The target was an Lsr2 family protein from Curtobacterium.

Target sequence: MAQKVTTHLVDDLTGDTIEDGHGRTITFGFDGAHYEIDLTDDNADALREAFSDYIAAARKVTGRSGRTSTSTSSAPKRGNSEELAKIREWANANGHEVSSRGRISQAVRDAYDAAH

Starting minibinder sequence: SMKKFALSVLRIVRNLAKIVLREPSLRIIAIPLMKVLIKRLKKAGPNHPAIKLAIRFVEEAIEKAEKSPDEFYNFVEKEVDSVFEKVESQ

Predicted starting complex, target first:
């Protein structure tokens, strides 16, 4: 006999059960702490709007925006987009073809590392 | 419905007051969220009696939250049950 388990999200701001497909989990960080909150889609949108002025005023940190980049990634160059831009500039100056789409070939990276 | 939406907003504000009392730094998010809720209440039906009651309550809750976490919590805990009853009766 298969065990049936029914789980539903509960909206953490109202305490109401969320119908399947009508809510989501939002994650955010504040002041060095990470939070998760389960919200109806309407309440999640309201929270996003409440953040909008702060997001518009803030500088986005692209090298640190993903959790895998911050918590689990050990990429050798630590990188920020500045390092990748330097590699592309060097490659162009030295006659290597590089894509502007952000992917740099292994050969180009090896040549860069050998020269620097 | 308008009444159901107003009641939902009241529950949100009540829980925000508890959260902000426990973690005062979260006022920086709680206050803008309450302002968004007022905007949504006004969009939904600004002339509906339940909506008007909710807006008035949330506007004063924002004013108290801007002063301190304790004033916010005390105001909400003092007033929210009465406002729930008024909204439910609409």
């Amino acid at each position: 006999m298969a065990q049936k388990v029914t789980t539903h999200l509960v909206d953490d701001l109202t305490g109401d059960t969320i119908e399947d497909g009508h809510g989501r989990t939002i994650t955010f960080g504040f002041d060095g702490a990470h939070y998760e909150i389960d919200l109806t889609d309407d309440n999640a949108d309201a929270l996003r709007e409440a953040f909008s002025d702060y997001i518009a005023a803030a500088r986005k940190v692209t090298g640190r925006s993903g959790r895998t980049s911050t918590s689990t990634s050990s990429a050798p160059k630590r990188g920020n987009s500045e390092e990748l831009a330097k590699i592309r500039e060097w490659a162009n100056a030295n006659g290597h073809e590089v894509s502007s789409r952000g992917r740099i070939s292994q050969a180009v990276r090896d040549a860069y590392d050998a020269a620097h | 419905s308008m009444k159901k939406f107003a009641l939902s907003v009241l529950r949100i504000v009540r829980n925000l007051a508890k959260i902000v009392l426990r973690e005062p730094s979260l006022r920086i998010i709680a206050i803008p969220l309450m302002k968004v809720l007022i905007k949504r209440l006004k969009k939904a039906g600004p002339n509906h009696p339940a909506i008007k009651l909710a807006i008035r309550f949330v506007e004063e809750a924002i004013e108290k939250a801007e002063k301190s976490p304790d004033e916010f919590y005390n105001f909400v805990e003092k007033e929210v049950d009465s406002v729930f009853e008024k909204v439910e009766s609409q």

All structures and effects on binding were computed with a model rather than measured.

## Trial 1: Position 12

Ile12Asp was predicted to diminish binding greatly relative to the starting design, which remained the baseline. Ile12, in the binder's first helix, had rested against target Leu13 and Thr14, whereas the variant could not be placed reliably on the target. Burying a carboxylate against a leucine was probably too costly.

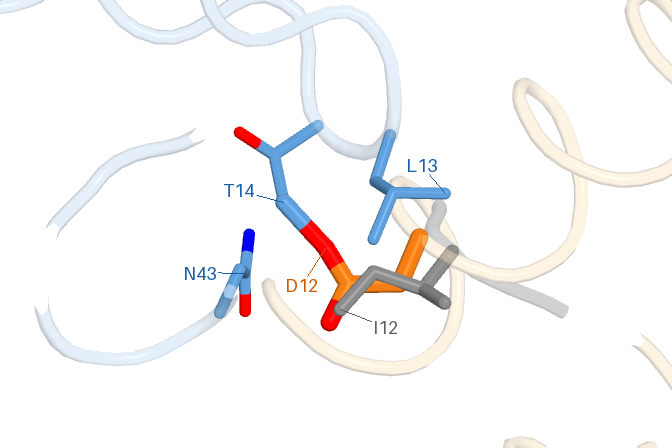
Ile12Asp is shown near target Leu13, Thr14 and Asn43, with the old side chain in gray, the new one in orange and target residues in blue. Each close-up shows one of several predicted models, with close polar atoms joined by dashes; the text goes by what most predictions agree on, which may be fewer bonds.

## Trial 2: Positions 12 and 32

Ile12Val + Pro32Asn scored about level with the baseline and was not retained. The smaller valine kept contact with target Leu13 but lost Thr14. In helix 2, Asn32 preserved the proline's contacts with target Ala50 and Tyr54 and added a hydrogen bond to Tyr54, while binder Ile28 lost its hold on that tyrosine. These and other gains and losses may have cancelled out.

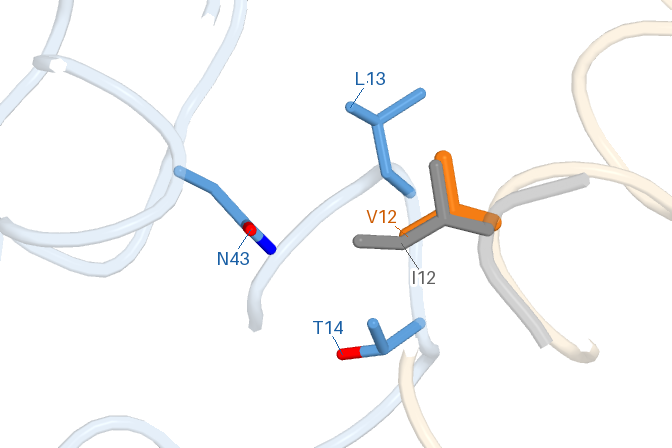
Ile12Val is shown beside target Leu13, Thr14 and Asn43.

## Trial 3: Position 11

Arg11Lys was predicted to boost binding and entered the baseline. The lysine, in helix 1, maintained the salt bridge to target Asp16 and also settled against Thr14. It appeared to supply the same positive charge in a shape better suited to this target loop.

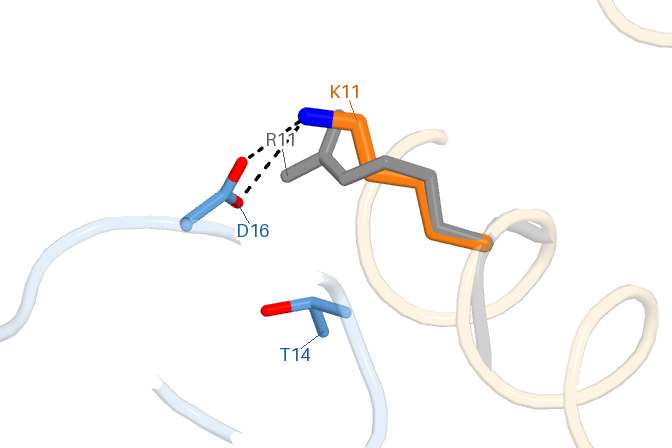
Arg11Lys is shown with target Thr14 and Asp16, with the old binder superimposed on the new pose.

## Trial 4: Position 64

Lys64Glu was predicted to be harmless but offered no advantage and was set aside. Neither residue at this helix 3 position made a lasting contact with the target, which probably explained the tolerance of a charge reversal.

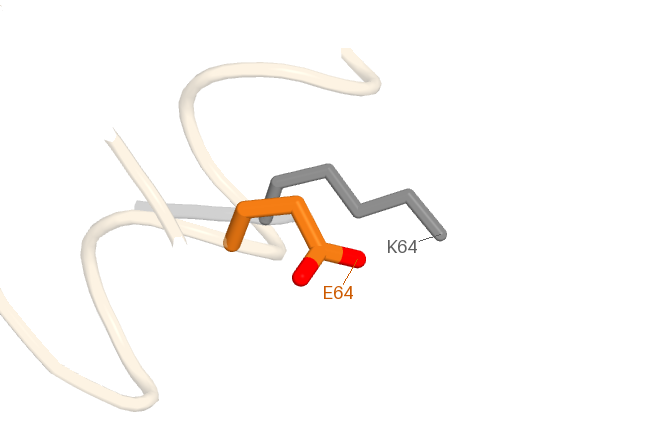
Lys64Glu is shown with no target residue near enough to be drawn.

## Trial 5: Positions 33, 37, 39 and 42

Leu33Phe + Leu37Tyr + Lys39Ala + Lys42Thr outperformed the baseline in silico, and all four helix 2 substitutions were carried forward. Phe33 kept the leucine's contacts with target Ala46, Leu47 and Ala50 and extended to Leu13. Whereas Leu37 had only grazed target Ala46, Tyr37 lay against it and formed a hydrogen bond to Asn43.

Ala39 gave up a salt bridge to target Glu49, and position 42 had no persistent contact before or after. The aromatic side chains plausibly added enough to outweigh the lost charge pair, although no substitution could be credited individually.

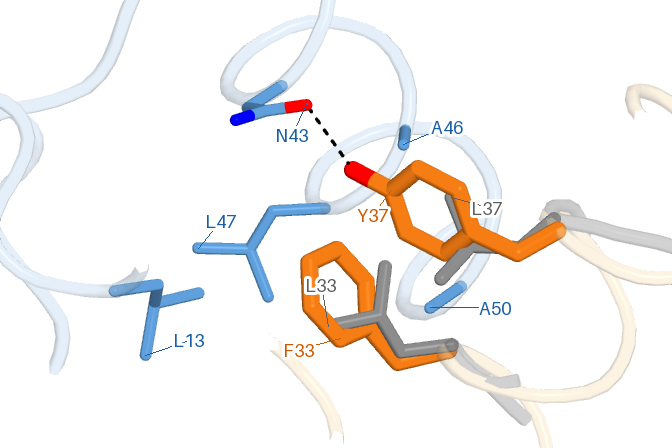
Leu33Phe and Leu37Tyr are shown among target Leu13, Asn43, Ala46, Leu47 and Ala50.

## Trial 6: Position 15

With Asn15Leu, the modelled interface deteriorated sharply, and the baseline stood. Asn15 in helix 1 had both touched target Leu13 and hydrogen-bonded to its backbone. Leucine preserved the packing, but its side chain could form no such bond, suggesting that a polar link to the loop's backbone mattered here.

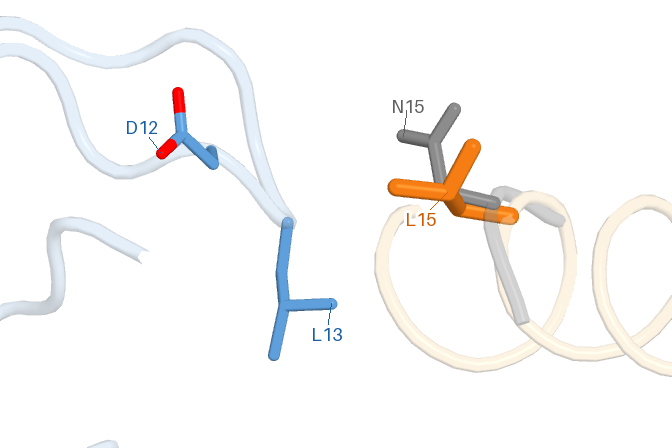
Asn15Leu is shown next to target Asp12 and Leu13.

## Trial 7: Positions 12, 23, 29 and 33

Ile12Asn + Glu23Met + Ile29Leu + Phe33Tyr scored far below the baseline and was discarded, with no dependable model of the complex. Binder Ile12 and Phe33 had both contacted target Leu13, Ile29 had met target Ala50, Phe51 and Tyr54, and the loop residue Glu23 had only brushed target Tyr35. New polar groups at positions 12 and 33 may have disrupted hydrophobic packing, but the four effects could not be separated.

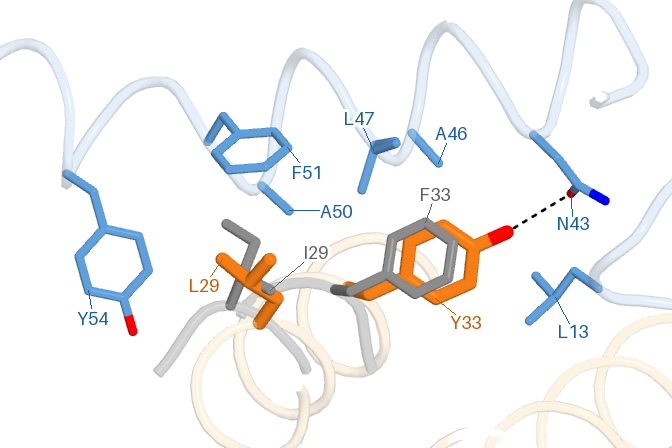
Phe33Tyr and Ile29Leu are shown with target residues including Leu13, Leu47, Ala50, Phe51 and Tyr54.

## Trial 8: Positions 15 and 33

Asn15Asp + Phe33Asn was predicted to be very harmful and was not kept. The variant's placement was uncertain, but either substitution offered a possible cause. An aspartate side chain would not donate the hydrogen bond to the backbone of target Leu13, and a small, polar Asn33 would poorly cover target Leu13, Ala46, Leu47 and Ala50.

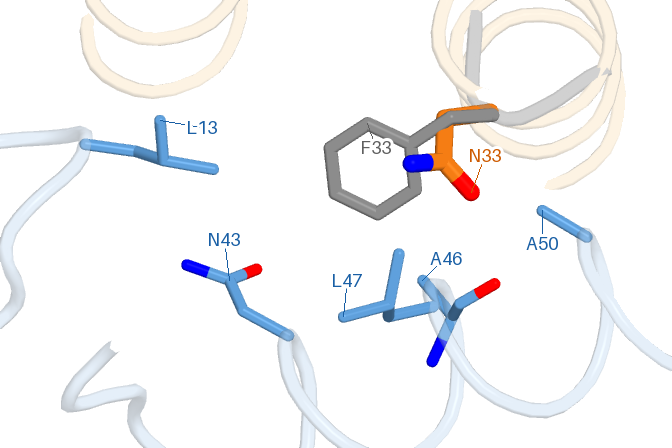
Phe33Asn is shown near target Leu13, Ala46, Leu47 and Ala50, with the variant superimposed on the earlier design's pose.

## Trial 9: Positions 11, 12, 33 and 37

Lys11His + Ile12Val + Phe33Trp + Tyr37Met greatly underperformed in silico, yielded no convincing bound arrangement and was dropped. Histidine, being mostly uncharged, would weaken the salt bridge to target Asp16, methionine lacked the hydroxyl for bonding to target Asn43, and tryptophan may have crowded the patch around target Leu47. Val12 had been tolerated in another combination, making it a less likely cause.

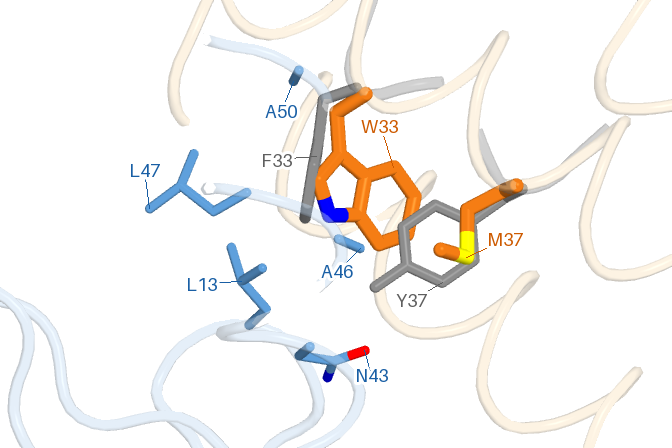
Phe33Trp and Tyr37Met are shown against target Leu13, Asn43, Ala46, Leu47 and Ala50.

## Trial 10: Positions 23 and 25

Glu23Gly + Ser25Ala was predicted to diminish binding substantially, leaving the baseline unchanged. Gly23 lost a marginal contact with target Tyr35, and Ala25 in helix 2 only skimmed target Phe30, against which serine had rested. Binder Leu26 and Ile29 also lost target Phe30 and Tyr54, respectively, although contacts formed elsewhere. A more flexible loop may have unsettled helix 2, but the contacts alone did not explain so large a decline.

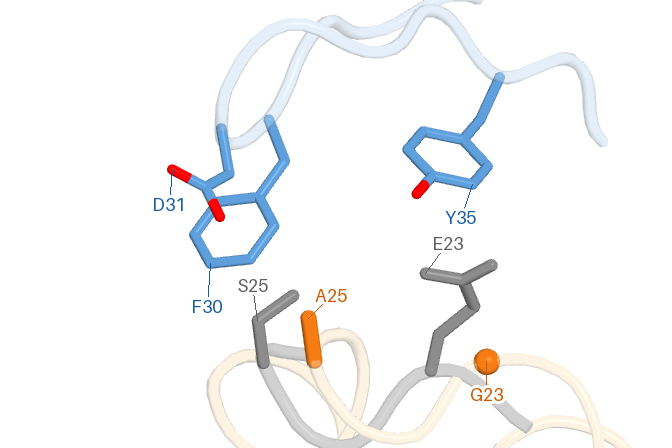
Ser25Ala and Glu23Gly are shown near target Phe30, Asp31 and Tyr35.

## Trial 11: Position 25

Ser25Asp was predicted to be essentially neutral and was not adopted. Aspartate maintained the contact with target Phe30, although it approached the like charge of target Asp31 and binder Leu26 lost its own contact with Phe30. A small polar residue seemed acceptable here even when charged.

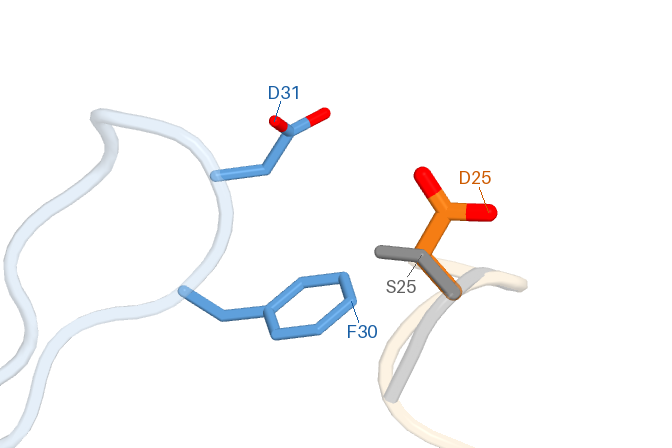
Ser25Asp is shown beside target Phe30 and Asp31.

## Trial 12: Positions 11, 28, 32 and 40

Lys11Gly + Ile28Ala + Pro32Arg + Arg40Leu scored far below the baseline and was rejected. No reliable complex emerged. The substitutions removed the side chains that had paired with target Asp16 (Lys11), covered target Phe30 and Tyr54 (Ile28) and bonded to the backbone of target Asp42 (Arg40). They also introduced a long, charged residue where proline had met target Ala50. Any of these changes could have contributed.

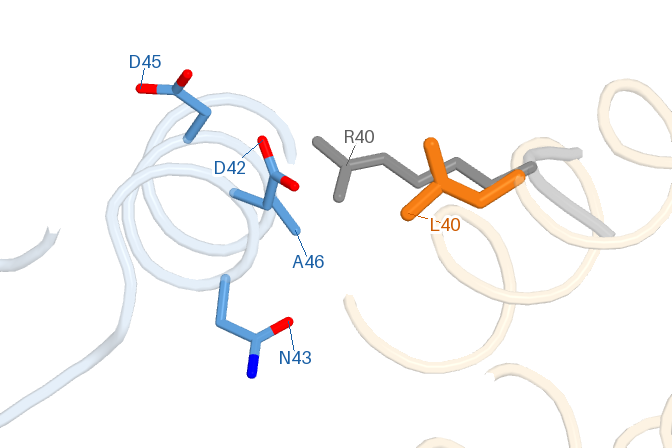
Arg40Leu is shown with target Asp42, Asn43, Asp45 and Ala46, with the variant overlaid on the earlier design's pose.

## Trial 13: Position 11

Lys11Tyr was predicted to be strongly harmful, so lysine stayed. Tyrosine still leaned on target Thr14 but lost the salt bridge to Asp16, while binder Leu26 shifted from target Phe30 to Phe28. Since arginine and lysine had both formed that bridge, positive charge appeared to matter more here than packing alone.

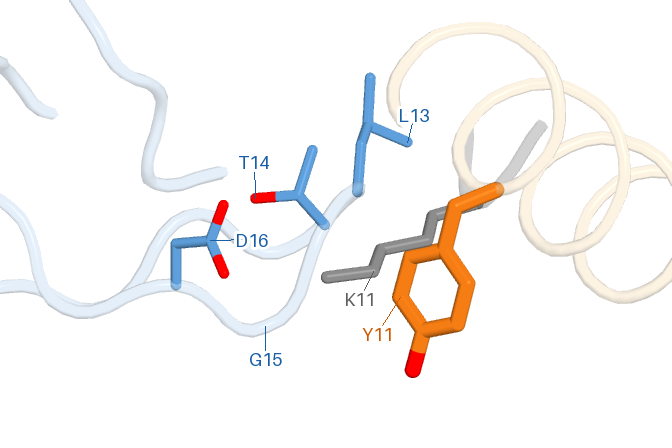
Lys11Tyr is shown alongside target Leu13, Thr14, Gly15 and Asp16.

## Trial 14: Positions 25 and 89

Ser25Pro + Ser89Ala underperformed the baseline in silico and was not carried forward. Proline touched target Phe30 as serine had, and position 89 in helix 4 had no stable target contact in either form. The contacts therefore left the decline unexplained.

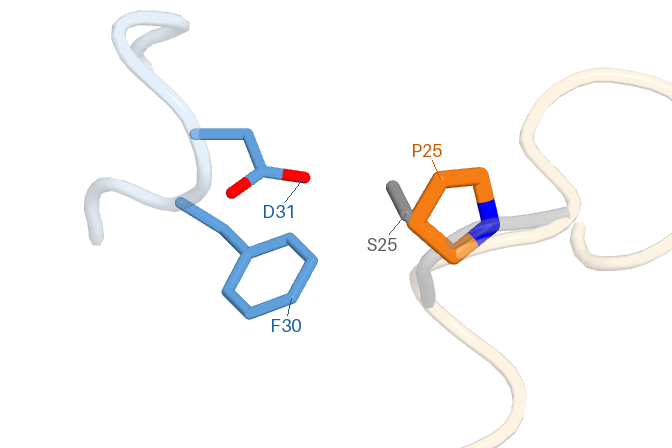
Ser25Pro is shown next to target Phe30 and Asp31.

## Trial 15: Positions 15 and 33

With Asn15Arg + Phe33Leu, the modelled interface improved, and the variant became the baseline. Arg15 stayed against target Leu13 but hydrogen-bonded to the backbone of Asp12 instead of Leu13. Restoring Leu33 gave up the ring's contact with target Leu13 while preserving those with Ala46, Leu47 and Ala50. Binder Val36 regained target Ala50, and Leu26 lost target Phe30.

The result was consistent with a preference for a hydrogen-bond donor at position 15 and suggested that position 33 did not require an aromatic ring. Neither substitution was tested alone.

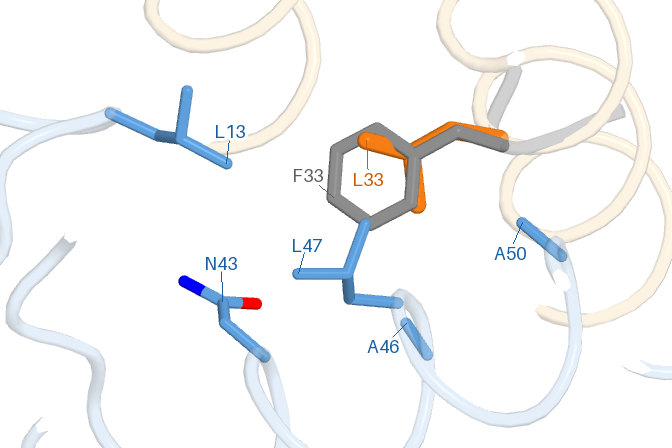
Phe33Leu is shown among target Leu13, Asn43, Ala46, Leu47 and Ala50.

## Trial 16: Positions 19 and 40

Ile19Thr + Arg40Met was predicted to diminish binding severely and was discarded, its bound position left uncertain. Ile19 in helix 1 had made only glancing contact with target Leu13, whereas Arg40 in helix 2 had bonded to the backbone of target Asp42 and rested on Ala46. Losing that bond seemed the likelier cause, although a more polar residue near Leu13 may also have counted.

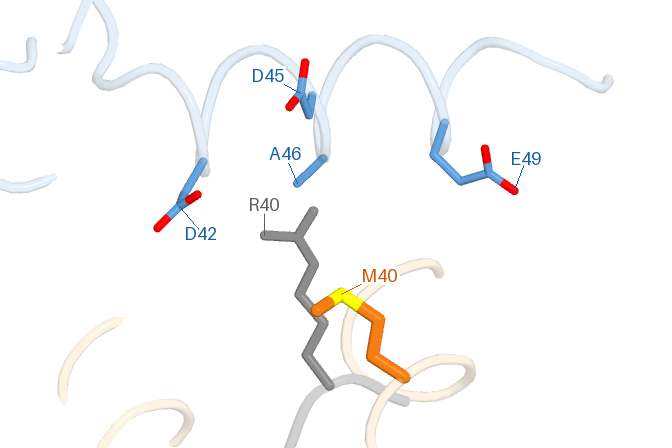
Arg40Met is shown near target Asp42, Asp45, Ala46 and Glu49.

## Trial 17: Positions 29 and 40

Ile29Glu + Arg40Asn scored far below the baseline, which was retained. The variant had no trustworthy placement on the target. Glutamate would bring a charge to the nonpolar surface of target Ala50 and Phe51, previously covered by Ile29, and asparagine was probably too short to reproduce the bond to the backbone of target Asp42.

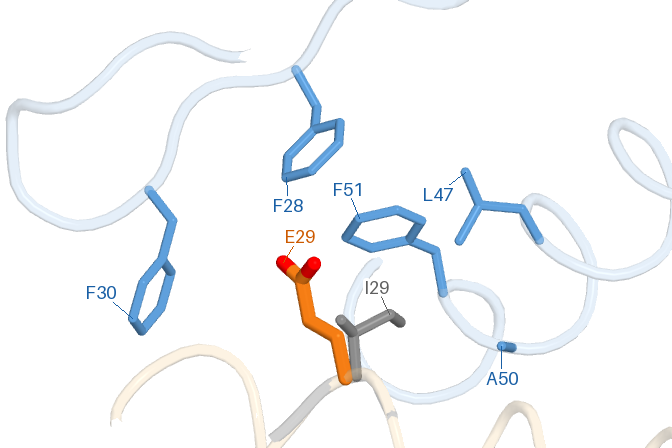
Ile29Glu is shown with target Phe28, Phe30, Leu47, Ala50 and Phe51, with the variant superimposed on the earlier design's pose.

## The final design and the target's preferences

The best design overall came from trial 15 and differed from the start by Arg11Lys + Asn15Arg + Leu37Tyr + Lys39Ala + Lys42Thr. It scored far above the starting design, and its interface was predicted with confidence.

Final minibinder sequence: SMKKFALSVLKIVRRLAKIVLREPSLRIIAIPLMKVYIARLTKAGPNHPAIKLAIRFVEEAIEKAEKSPDEFYNFVEKEVDSVFEKVESQ

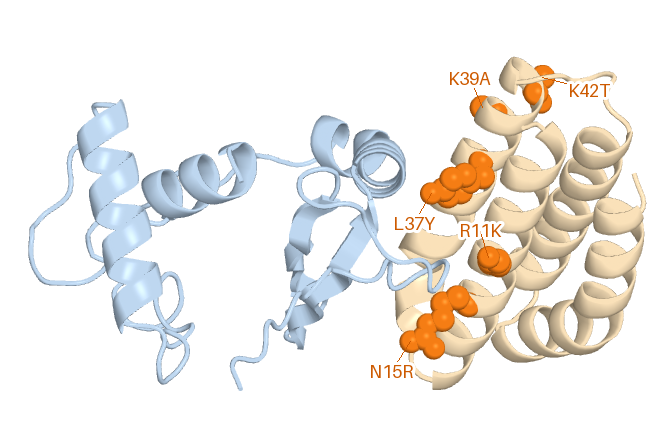
The final complex is shown with the target in pale blue, the binder in pale orange and the side chains that differ from the start as orange spheres.

In binder helix 1, the predictions favored three kinds of side chain against the target loop. Position 11 called for a positive charge facing target Asp16, with lysine ahead of arginine. Position 12 suited a branched hydrophobic residue against target Leu13, and position 15 a hydrogen-bond donor, such as arginine or asparagine, able to reach the loop's backbone.

In helix 2, they favored a nonpolar face made of Ile28, Ile29, Pro32, Leu33 and Val36, covering target Phe30, Ala46, Leu47, Ala50, Phe51 and Tyr54. Phenylalanine was also accommodated at position 33. Small polar residues suited position 25 at one end, while at the other Tyr37 and Arg40 supplied hydrogen bonds to target Asn43 and the Asp42 backbone. These preferences were less certain because they rested mostly on combined substitutions.

The predictions argued against removing the charge at binder position 11 or the donor at 15, and against placing charged or polar groups at 12, 29 or 33. Every combination that replaced Arg40 also fared poorly, as did those with alanine or proline at 25. Overall, the favored binder paired a hydrophobic center with a salt bridge and hydrogen bonds at its edges.